# Design review of a nanobody against ATG12

The starting design is a 123-residue nanobody (VHH) that meets the ubiquitin-like protein ATG12 of Schizosaccharomyces pombe mainly through CDR2, with support from CDR3. All structures and binding outcomes here are computed, and none comes from an experiment.

Target sequence: MTGLVDQQELEKRLATEEDSQNEDIENQLPSIETIINTYREKENRRVNLRFKAIGRTPLLRKTVFSINASQRFEKVTRFLKKELGLPMNSSLVLYVNSSFAPSPDEIVGNLYDNFAIDSHLLINYCINVAFG

Starting design: EVQLVESGGRLVRTGGSLRLSCAASGFSISNWVMGWFRQAPGKEREVVAAIDVEFGITTHASFVKGRFTISRDNAKNTVYLQMNSLKPEDTAVYYCAAALTVPEIMTGEPDYWGQGTQVTVSS

Co-folded model of the target and the binder:
Amino acid sequence: MTGLVDQQELEKRLATEEDSQNEDIENQLPSIETIINTYREKENRRVNLRFKAIGRTPLLRKTVFSINASQRFEKVTRFLKKELGLPMNSSLVLYVNSSFAPSPDEIVGNLYDNFAIDSHLLINYCINVAFG
Amino acid sequence: EVQLVESGGRLVRTGGSLRLSCAASGFSISNWVMGWFRQAPGKEREVVAAIDVEFGITTHASFVKGRFTISRDNAKNTVYLQMNSLKPEDTAVYYCAAALTVPEIMTGEPDYWGQGTQVTVSS
Repeated sequence: MTGLVDQQELEKRLATEEDSQNEDIENQLPSIETIINTYREKENRRVNLRFKAIGRTPLLRKTVFSINASQRFEKVTRFLKKELGLPMNSSLVLYVNSSFAPSPDEIVGNLYDNFAIDSHLLINYCINVAFG
Repeated sequence: EVQLVESGGRLVRTGGSLRLSCAASGFSISNWVMGWFRQAPGKEREVVAAIDVEFGITTHASFVKGRFTISRDNAKNTVYLQMNSLKPEDTAVYYCAAALTVPEIMTGEPDYWGQGTQVTVSS
């Protein structure tokens, strides 16, 4: 359901000149083909994550990863637990913007669009030792 | 019983594109980290890219600079390396590998290796 109404929010400036097959652009609405391609690009879009350990948390050797932007944040947490060798029930906490822990069902692409810096979403992580 | 079979390596011109395939048998890639390595003549084998298939999470070596993309098709039990903007420096034997975690791939200690496929980039 998402995206059909939102296509009208695309700035005309982005759609008017560049990419598109401008040959048929008489109306201000994108063609059906353009709408479908835009949606497919969003579904296939990948975004970069950068992980940074805080506190006494084990370090990752490789800290930059790419994930499909449509994925739920819960998958990032499970991936990180796996890579750190932690049990899935362990108390690993992930933070964005140095300030908040995203909901497990938050969409990674939304977090990226709102909080990425230098084309990376910075994710701090720590093992929660029950302080606070 | 576990086999990784690479294919698609060949001679291409500088600037060209090539897709390598790695067909896995004897196990499902779904719970593994799959990787591509390369070894140029006289050089140590080096990681090119890896994908944690369960999560669809990828990482690429910095020298790739956006030119190569690792992907997978779980239904075919196969991983791919799409190689674009090829340079003579990319000439190497390319190997597929499997490990349980990304650190294992990154340290060069995968559990399984393929036999390799030769990629040659001519000027």

Residues are numbered sequentially along each chain, with no antibody numbering scheme. CDR2 lies along a target strand, where binder T58 pairs backbone to backbone with target S66 and binder T59 hydrogen-bonds to the backbone of target V64. Binder T58 and the backbone of G56 also bond to target R46, while the backbone of framework H60 bonds to target K62.

Beside the strand, binder I57 rests on a hydrophobic patch formed by target F65, I67 and F79. Binder F55 lies against a target helix at K75, R78, F79 and K82, and binder D52 and E54 form salt bridges with that helix. From CDR3, V102 touches target F65 and E83, and M106 leans on target K62.

Candidate 1. As for E109R, the binder is predicted to end up binding about as well as before. Neither glutamate nor arginine makes a lasting target contact from this CDR3 position, which may be why the charge reversal is tolerated. Elsewhere, binder D52 draws away from target F79 and E83, binder T58 loses its bond to target R46, and binder R72 comes near that same arginine. The starting design remains the working design.

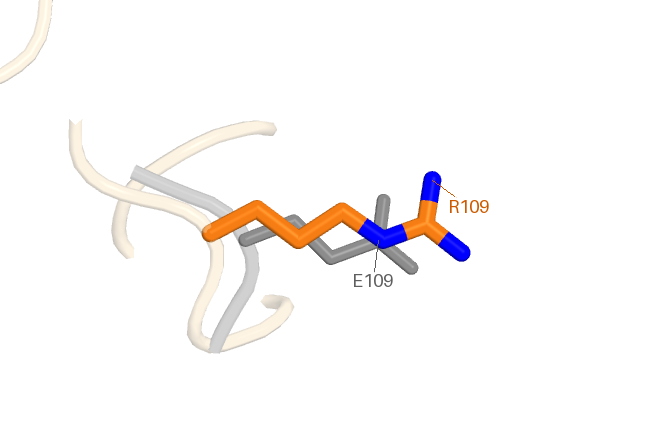
The binder's E109R substitution, with the old side chain gray and the new one orange; target residues, blue in close-ups, are too distant to appear here. Dashes in these pictures mark polar contacts in a single prediction; the discussion ignores those that don't recur across predictions.

Candidate 2. Following D52Q in CDR2, the modelled complex shows greatly impaired binding. The aspartate touches target F79 and forms a salt bridge with K82, although it also sits near the like charge of E83. With glutamine, the binder has no reliable placement. Losing the charge and lengthening the side chain probably cost more than relief from E83 returns, and D52 stays.

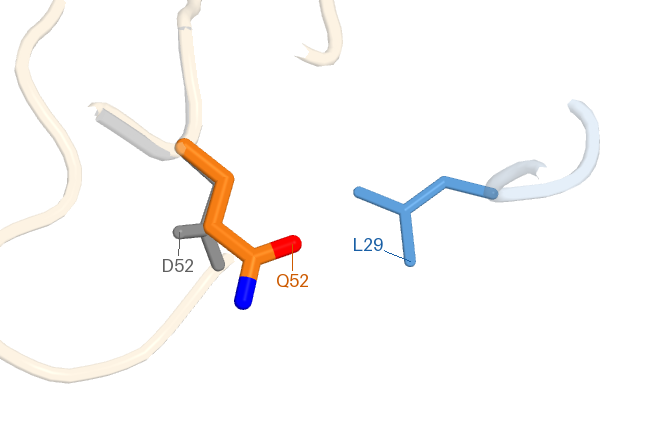
D52Q, with the old binder laid onto the new pose and target L29 drawn.

Candidate 3. Introducing T59Q into the binder sharply decreases its predicted affinity for the target. This CDR2 threonine fits against target K62 and F65 while bonding to the backbone of V64. The glutamine variant yields no trustworthy pose. A plausible reading is that the strand lies within reach of a short hydroxyl side chain and a longer amide overshoots it. T59 is kept.

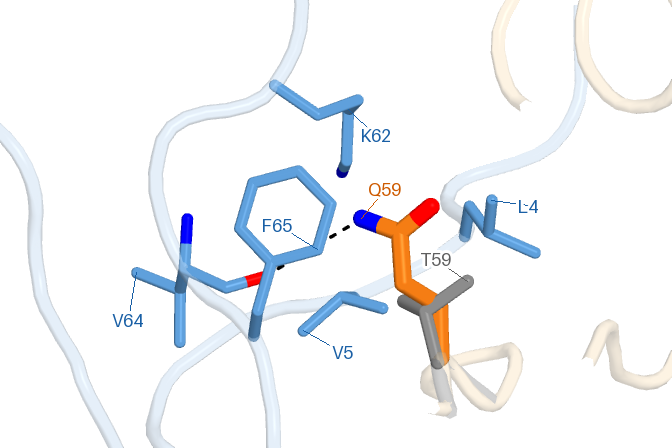
T59Q, with the old binder overlaid on the new pose, among target L4, V5, K62, V64 and F65.

Candidate 4. For the E54W variant, the computed affinity declines steeply. In the working design, this CDR2 glutamate pairs with both R78 and K82 on the target helix. Tryptophan is bulky and neutral and cannot form those salt bridges, which may explain why the binder's position becomes uncertain. The substitution is dropped.

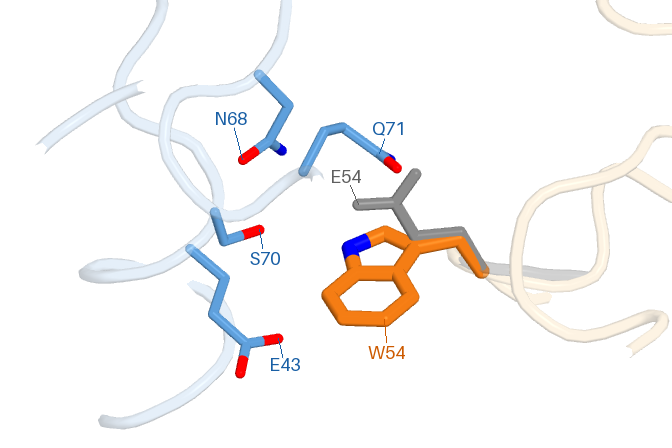
E54W, with the old binder superimposed on the new pose and target E43, N68, S70 and Q71 shown.

Candidate 5. For the T101Y variant, we'd expect binding to be much weaker than the working design's. T101 in CDR3 only grazes target E83, and the variant cannot be placed with confidence, so the contacts do not explain the loss. A large ring might disturb the loop that presents the neighbouring V102. The working design keeps threonine.

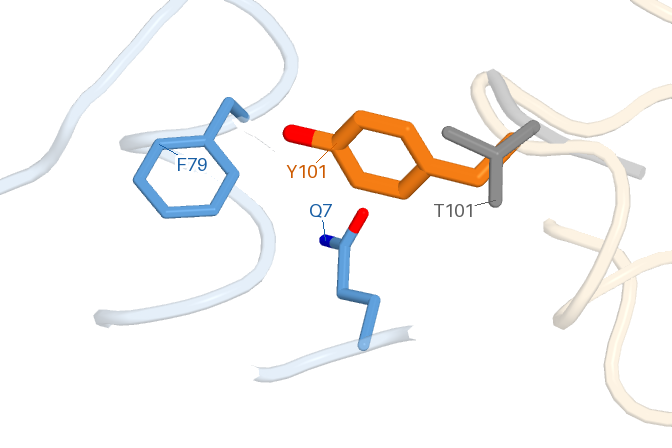
T101Y, with the old binder laid onto the new pose, alongside target Q7 and F79.

Candidate 6. Together, G56Y, T58D and M106D make predicted binding no different to speak of. In CDR2, Y56 retains the backbone bond to target R46. Binder D58 keeps the strand pairing and adds a salt bridge with target R46 and a hydrogen bond to S66. In CDR3, D106 rests on target K62 as methionine does.

Elsewhere, binder R72 gains bonds to target E23 and Y39, but binder R19 approaches the like charge of target R40. Binder F55 also loses target K75, and binder H60 loses target K62. Gains and losses may cancel, though the three substitutions cannot be judged separately. None is carried forward.

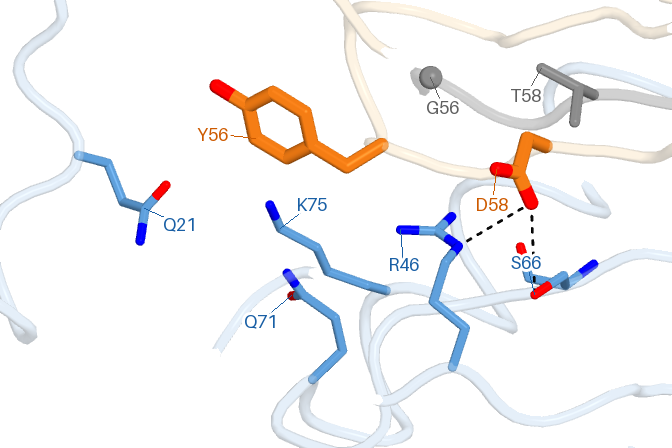
G56Y and T58D, with target Q21, R46, S66, Q71 and K75.

Candidate 7. As for P103E, the binder ends up binding far worse in the prediction. This CDR3 proline makes only glancing contact with target E83, and the glutamate variant has no dependable pose. Placing one carboxylate near another is a likely source of repulsion. The working design is unchanged.

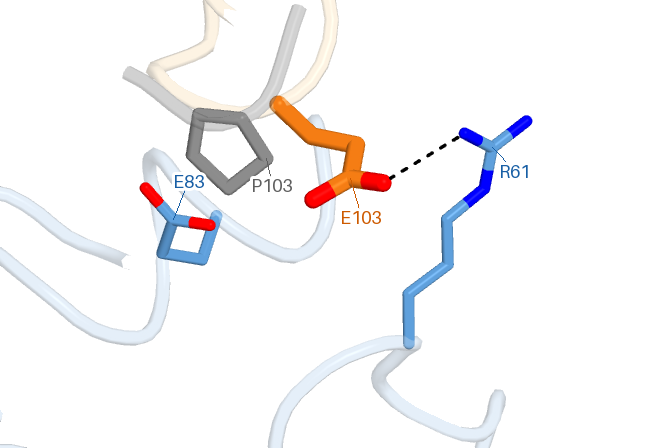
P103E, with the old binder overlaid on the new pose and target R61 and E83 drawn.

Candidate 8. Following T58Y, the complex shows improved predicted binding. Tyrosine preserves the hydrogen bond to target R46 and the backbone pairing with S66, and it now packs against both residues. The pose shifts, bringing new hydrogen bonds from binder T59 to target K62 and from the backbones of binder I70 and L100 to target R46 and K82, respectively.

In exchange, binder E54 loses target K82, binder F55 loses target K75, and binder G56 loses target R46. The gain could come from the ring's added packing, the new seating or both. T58Y enters the working design.

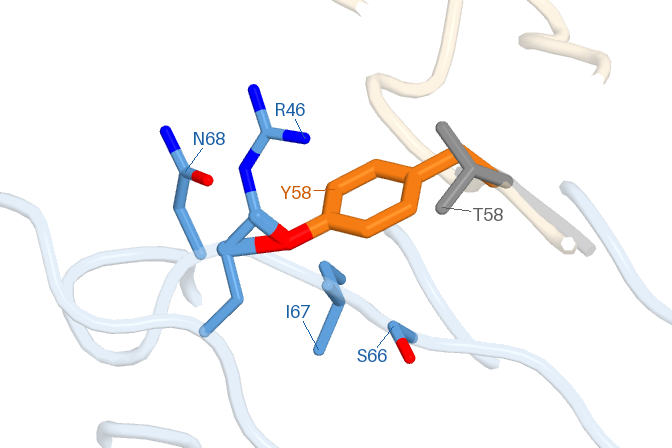
T58Y beside target R46, S66, I67 and N68.

Candidate 9. Introducing F55Y, Y58I and G108K into the binder greatly decreases its computed affinity. Beforehand, F55 lies against target R78, F79 and K82, Y58 engages target R46 and S66, and G108 in CDR3 has no stable partner. Afterwards, no pose is reliable enough to read. An added hydroxyl against the helix or the loss of a polar side chain at 58 could be responsible, but this candidate cannot apportion the damage. The set is discarded.

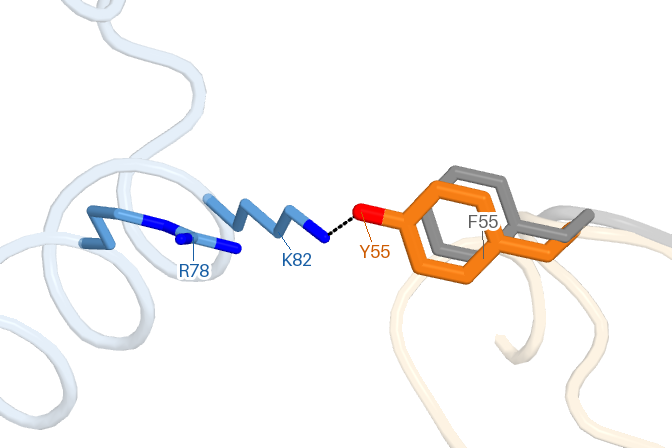
F55Y, with the old binder superimposed on the new pose, near target R78 and K82.

Candidate 10. For the variant carrying Y58T, P103S and E109R, the predicted affinity improves greatly. Where proline only brushes target R61 and E83, S103 hydrogen-bonds to E83 through both backbone and side chain. Serine offers a backbone NH and a hydroxyl, two donors that suit a carboxylate and that proline lacks. R109 still has no settled target contact.

The restored T58 keeps the bonds to target R46 and S66 without the ring's packing. Binder F55, G56 and H60 recover their starting contacts with target K75, R46 and K62, while the bonds that binder T59 and I70 gained in candidate 8 disappear.

This sequence differs from candidate 1 only by P103S, and candidate 1 is level with the start, so the comparison points to serine as the main source of the gain. Whether Y58 would help alongside S103 is untested. All three substitutions pass into the working design.

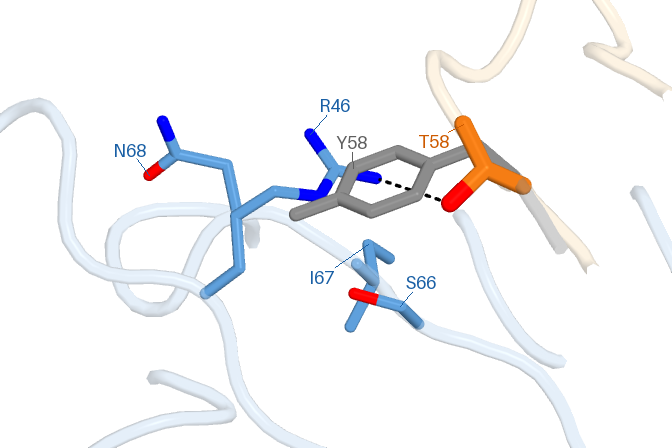
Y58T, with target R46, S66, I67 and N68.

Candidate 11. For the G56Q variant, we'd expect binding to be weaker than the working design's. The backbone bond from position 56 to target R46 survives, and the new side chain adds no contact. Target K82 regains its salt bridge with binder E54 but loses its bond to the backbone of binder L100. These exchanges do not clearly explain the decline. Glycine is retained.

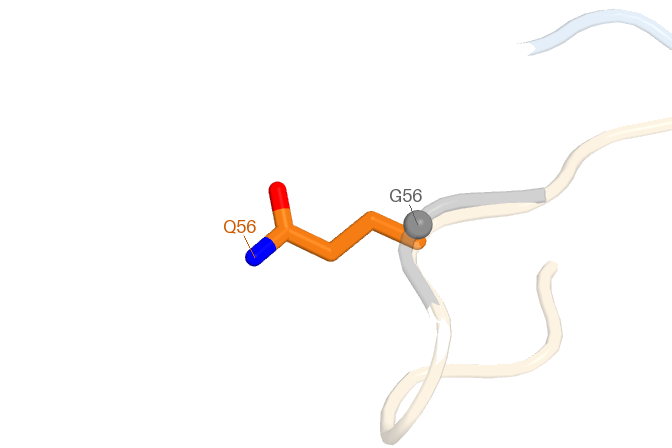
G56Q, with no target residue near enough to be drawn.

Candidate 12. G56T makes modelled binding much weaker. Glycine bonds to target R46 through its backbone, whereas the threonine variant has no well-defined placement. Glutamine preserves that bond, as does tyrosine within candidate 6, so size alone is an unlikely cause. Threonine branches right beside the backbone and may be especially awkward for this part of CDR2. It is not adopted.

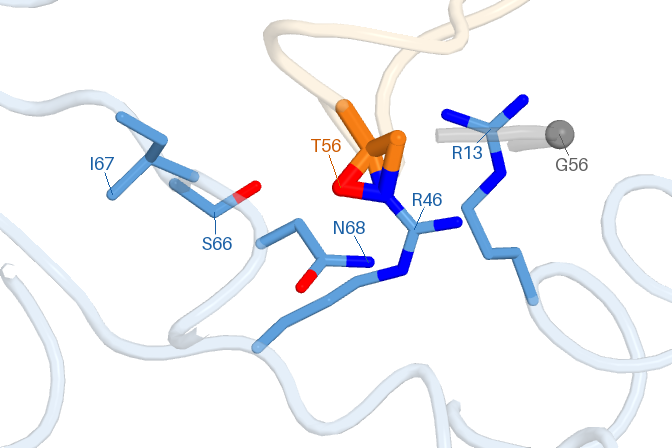
G56T, with the old binder laid onto the new pose and target R13, R46, S66, I67 and N68 shown.

Candidate 13. As for E54Q, the binder is expected to end up binding far worse. In the working design E54 forms a salt bridge with target R78, and with glutamine the pose becomes unreliable. Glutamine is close to glutamate in size and shape, so this result, taken with E54W, suggests that the negative charge is what matters. E54 stays.

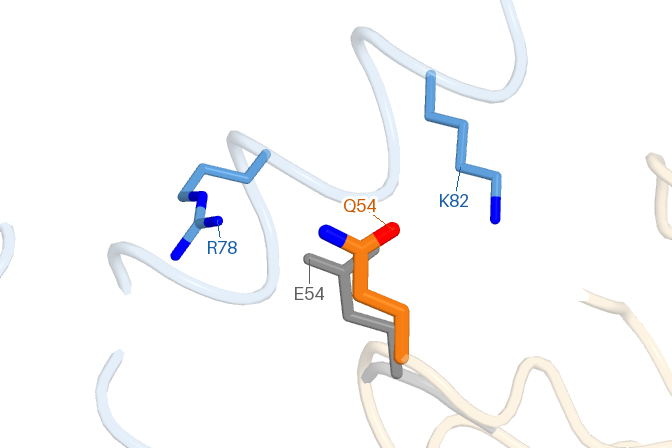
E54Q, with target R78 and K82.

Candidate 14. Following F55W, the computed complex shows severely impaired binding. Tryptophan lies against target K75, R78 and F79, as phenylalanine does. However, neighbouring binder E54 loses its salt bridge with R78, while the backbone of binder M106 gains a bond to target R61. The larger ring may disrupt the charge pair, a reading consistent with both E54 variants. Phenylalanine is kept.

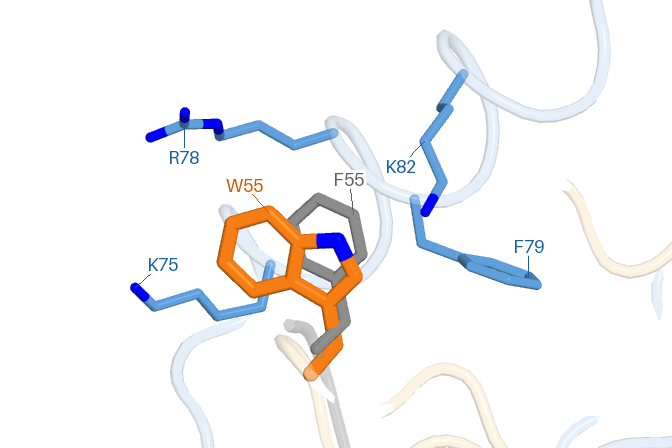
F55W among target K75, R78, F79 and K82.

Candidate 15. Introducing G108K into the binder slightly increases its predicted affinity. Neither glycine nor lysine holds a persistent target contact here, so direct contacts do not account for the gain. The result suggests that the loss in candidate 9 owes more to its CDR2 substitutions, although the backgrounds differ. G108K joins the working design.

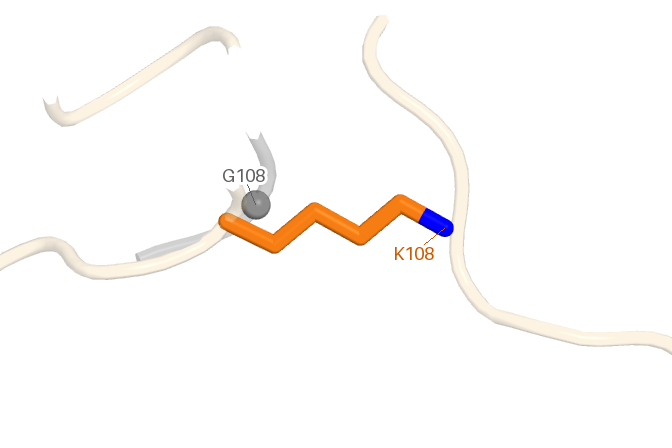
G108K, with no target residue within drawing distance.

Candidate 15 is the best design overall. It differs from the start by P103S, G108K and E109R, is predicted to bind far better, and has a confidently modelled interface.

Final design: EVQLVESGGRLVRTGGSLRLSCAASGFSISNWVMGWFRQAPGKEREVVAAIDVEFGITTHASFVKGRFTISRDNAKNTVYLQMNSLKPEDTAVYYCAAALTVSEIMTKRPDYWGQGTQVTVSS

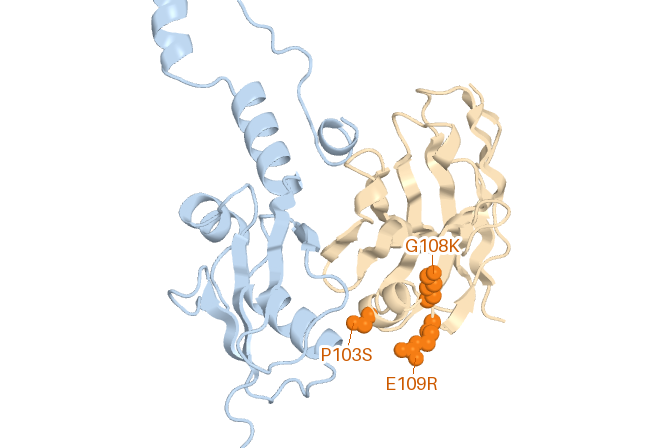
The whole final complex, with the target pale blue, the binder pale orange and the side chains from P103S, G108K and E109R as orange spheres.

The predictions favor a binder whose CDR2 engages the target's strand and helix together. Against the helix, they favor acidic side chains at binder 52 and 54 for target K82 and R78, with phenylalanine at 55. Hydrophobic binder I57 and V102 cover the patch around target F65 and F79, though neither is varied here. Along the strand, the preference is for glycine at binder 56, a short hydroxyl side chain at 59, and a residue at 58 that pairs with target S66 and bonds to R46, as threonine, tyrosine and aspartate all can.

In CDR3, the predictions favor a small hydrogen-bond donor at 103 to meet target E83, and lysine at 108 adds a little. They argue against neutralizing binder 52 or 54, enlarging 55 to tryptophan, placing glutamine or especially threonine at 56, lengthening 59, putting a bulky ring at 101, or facing target E83 with another acid at 103.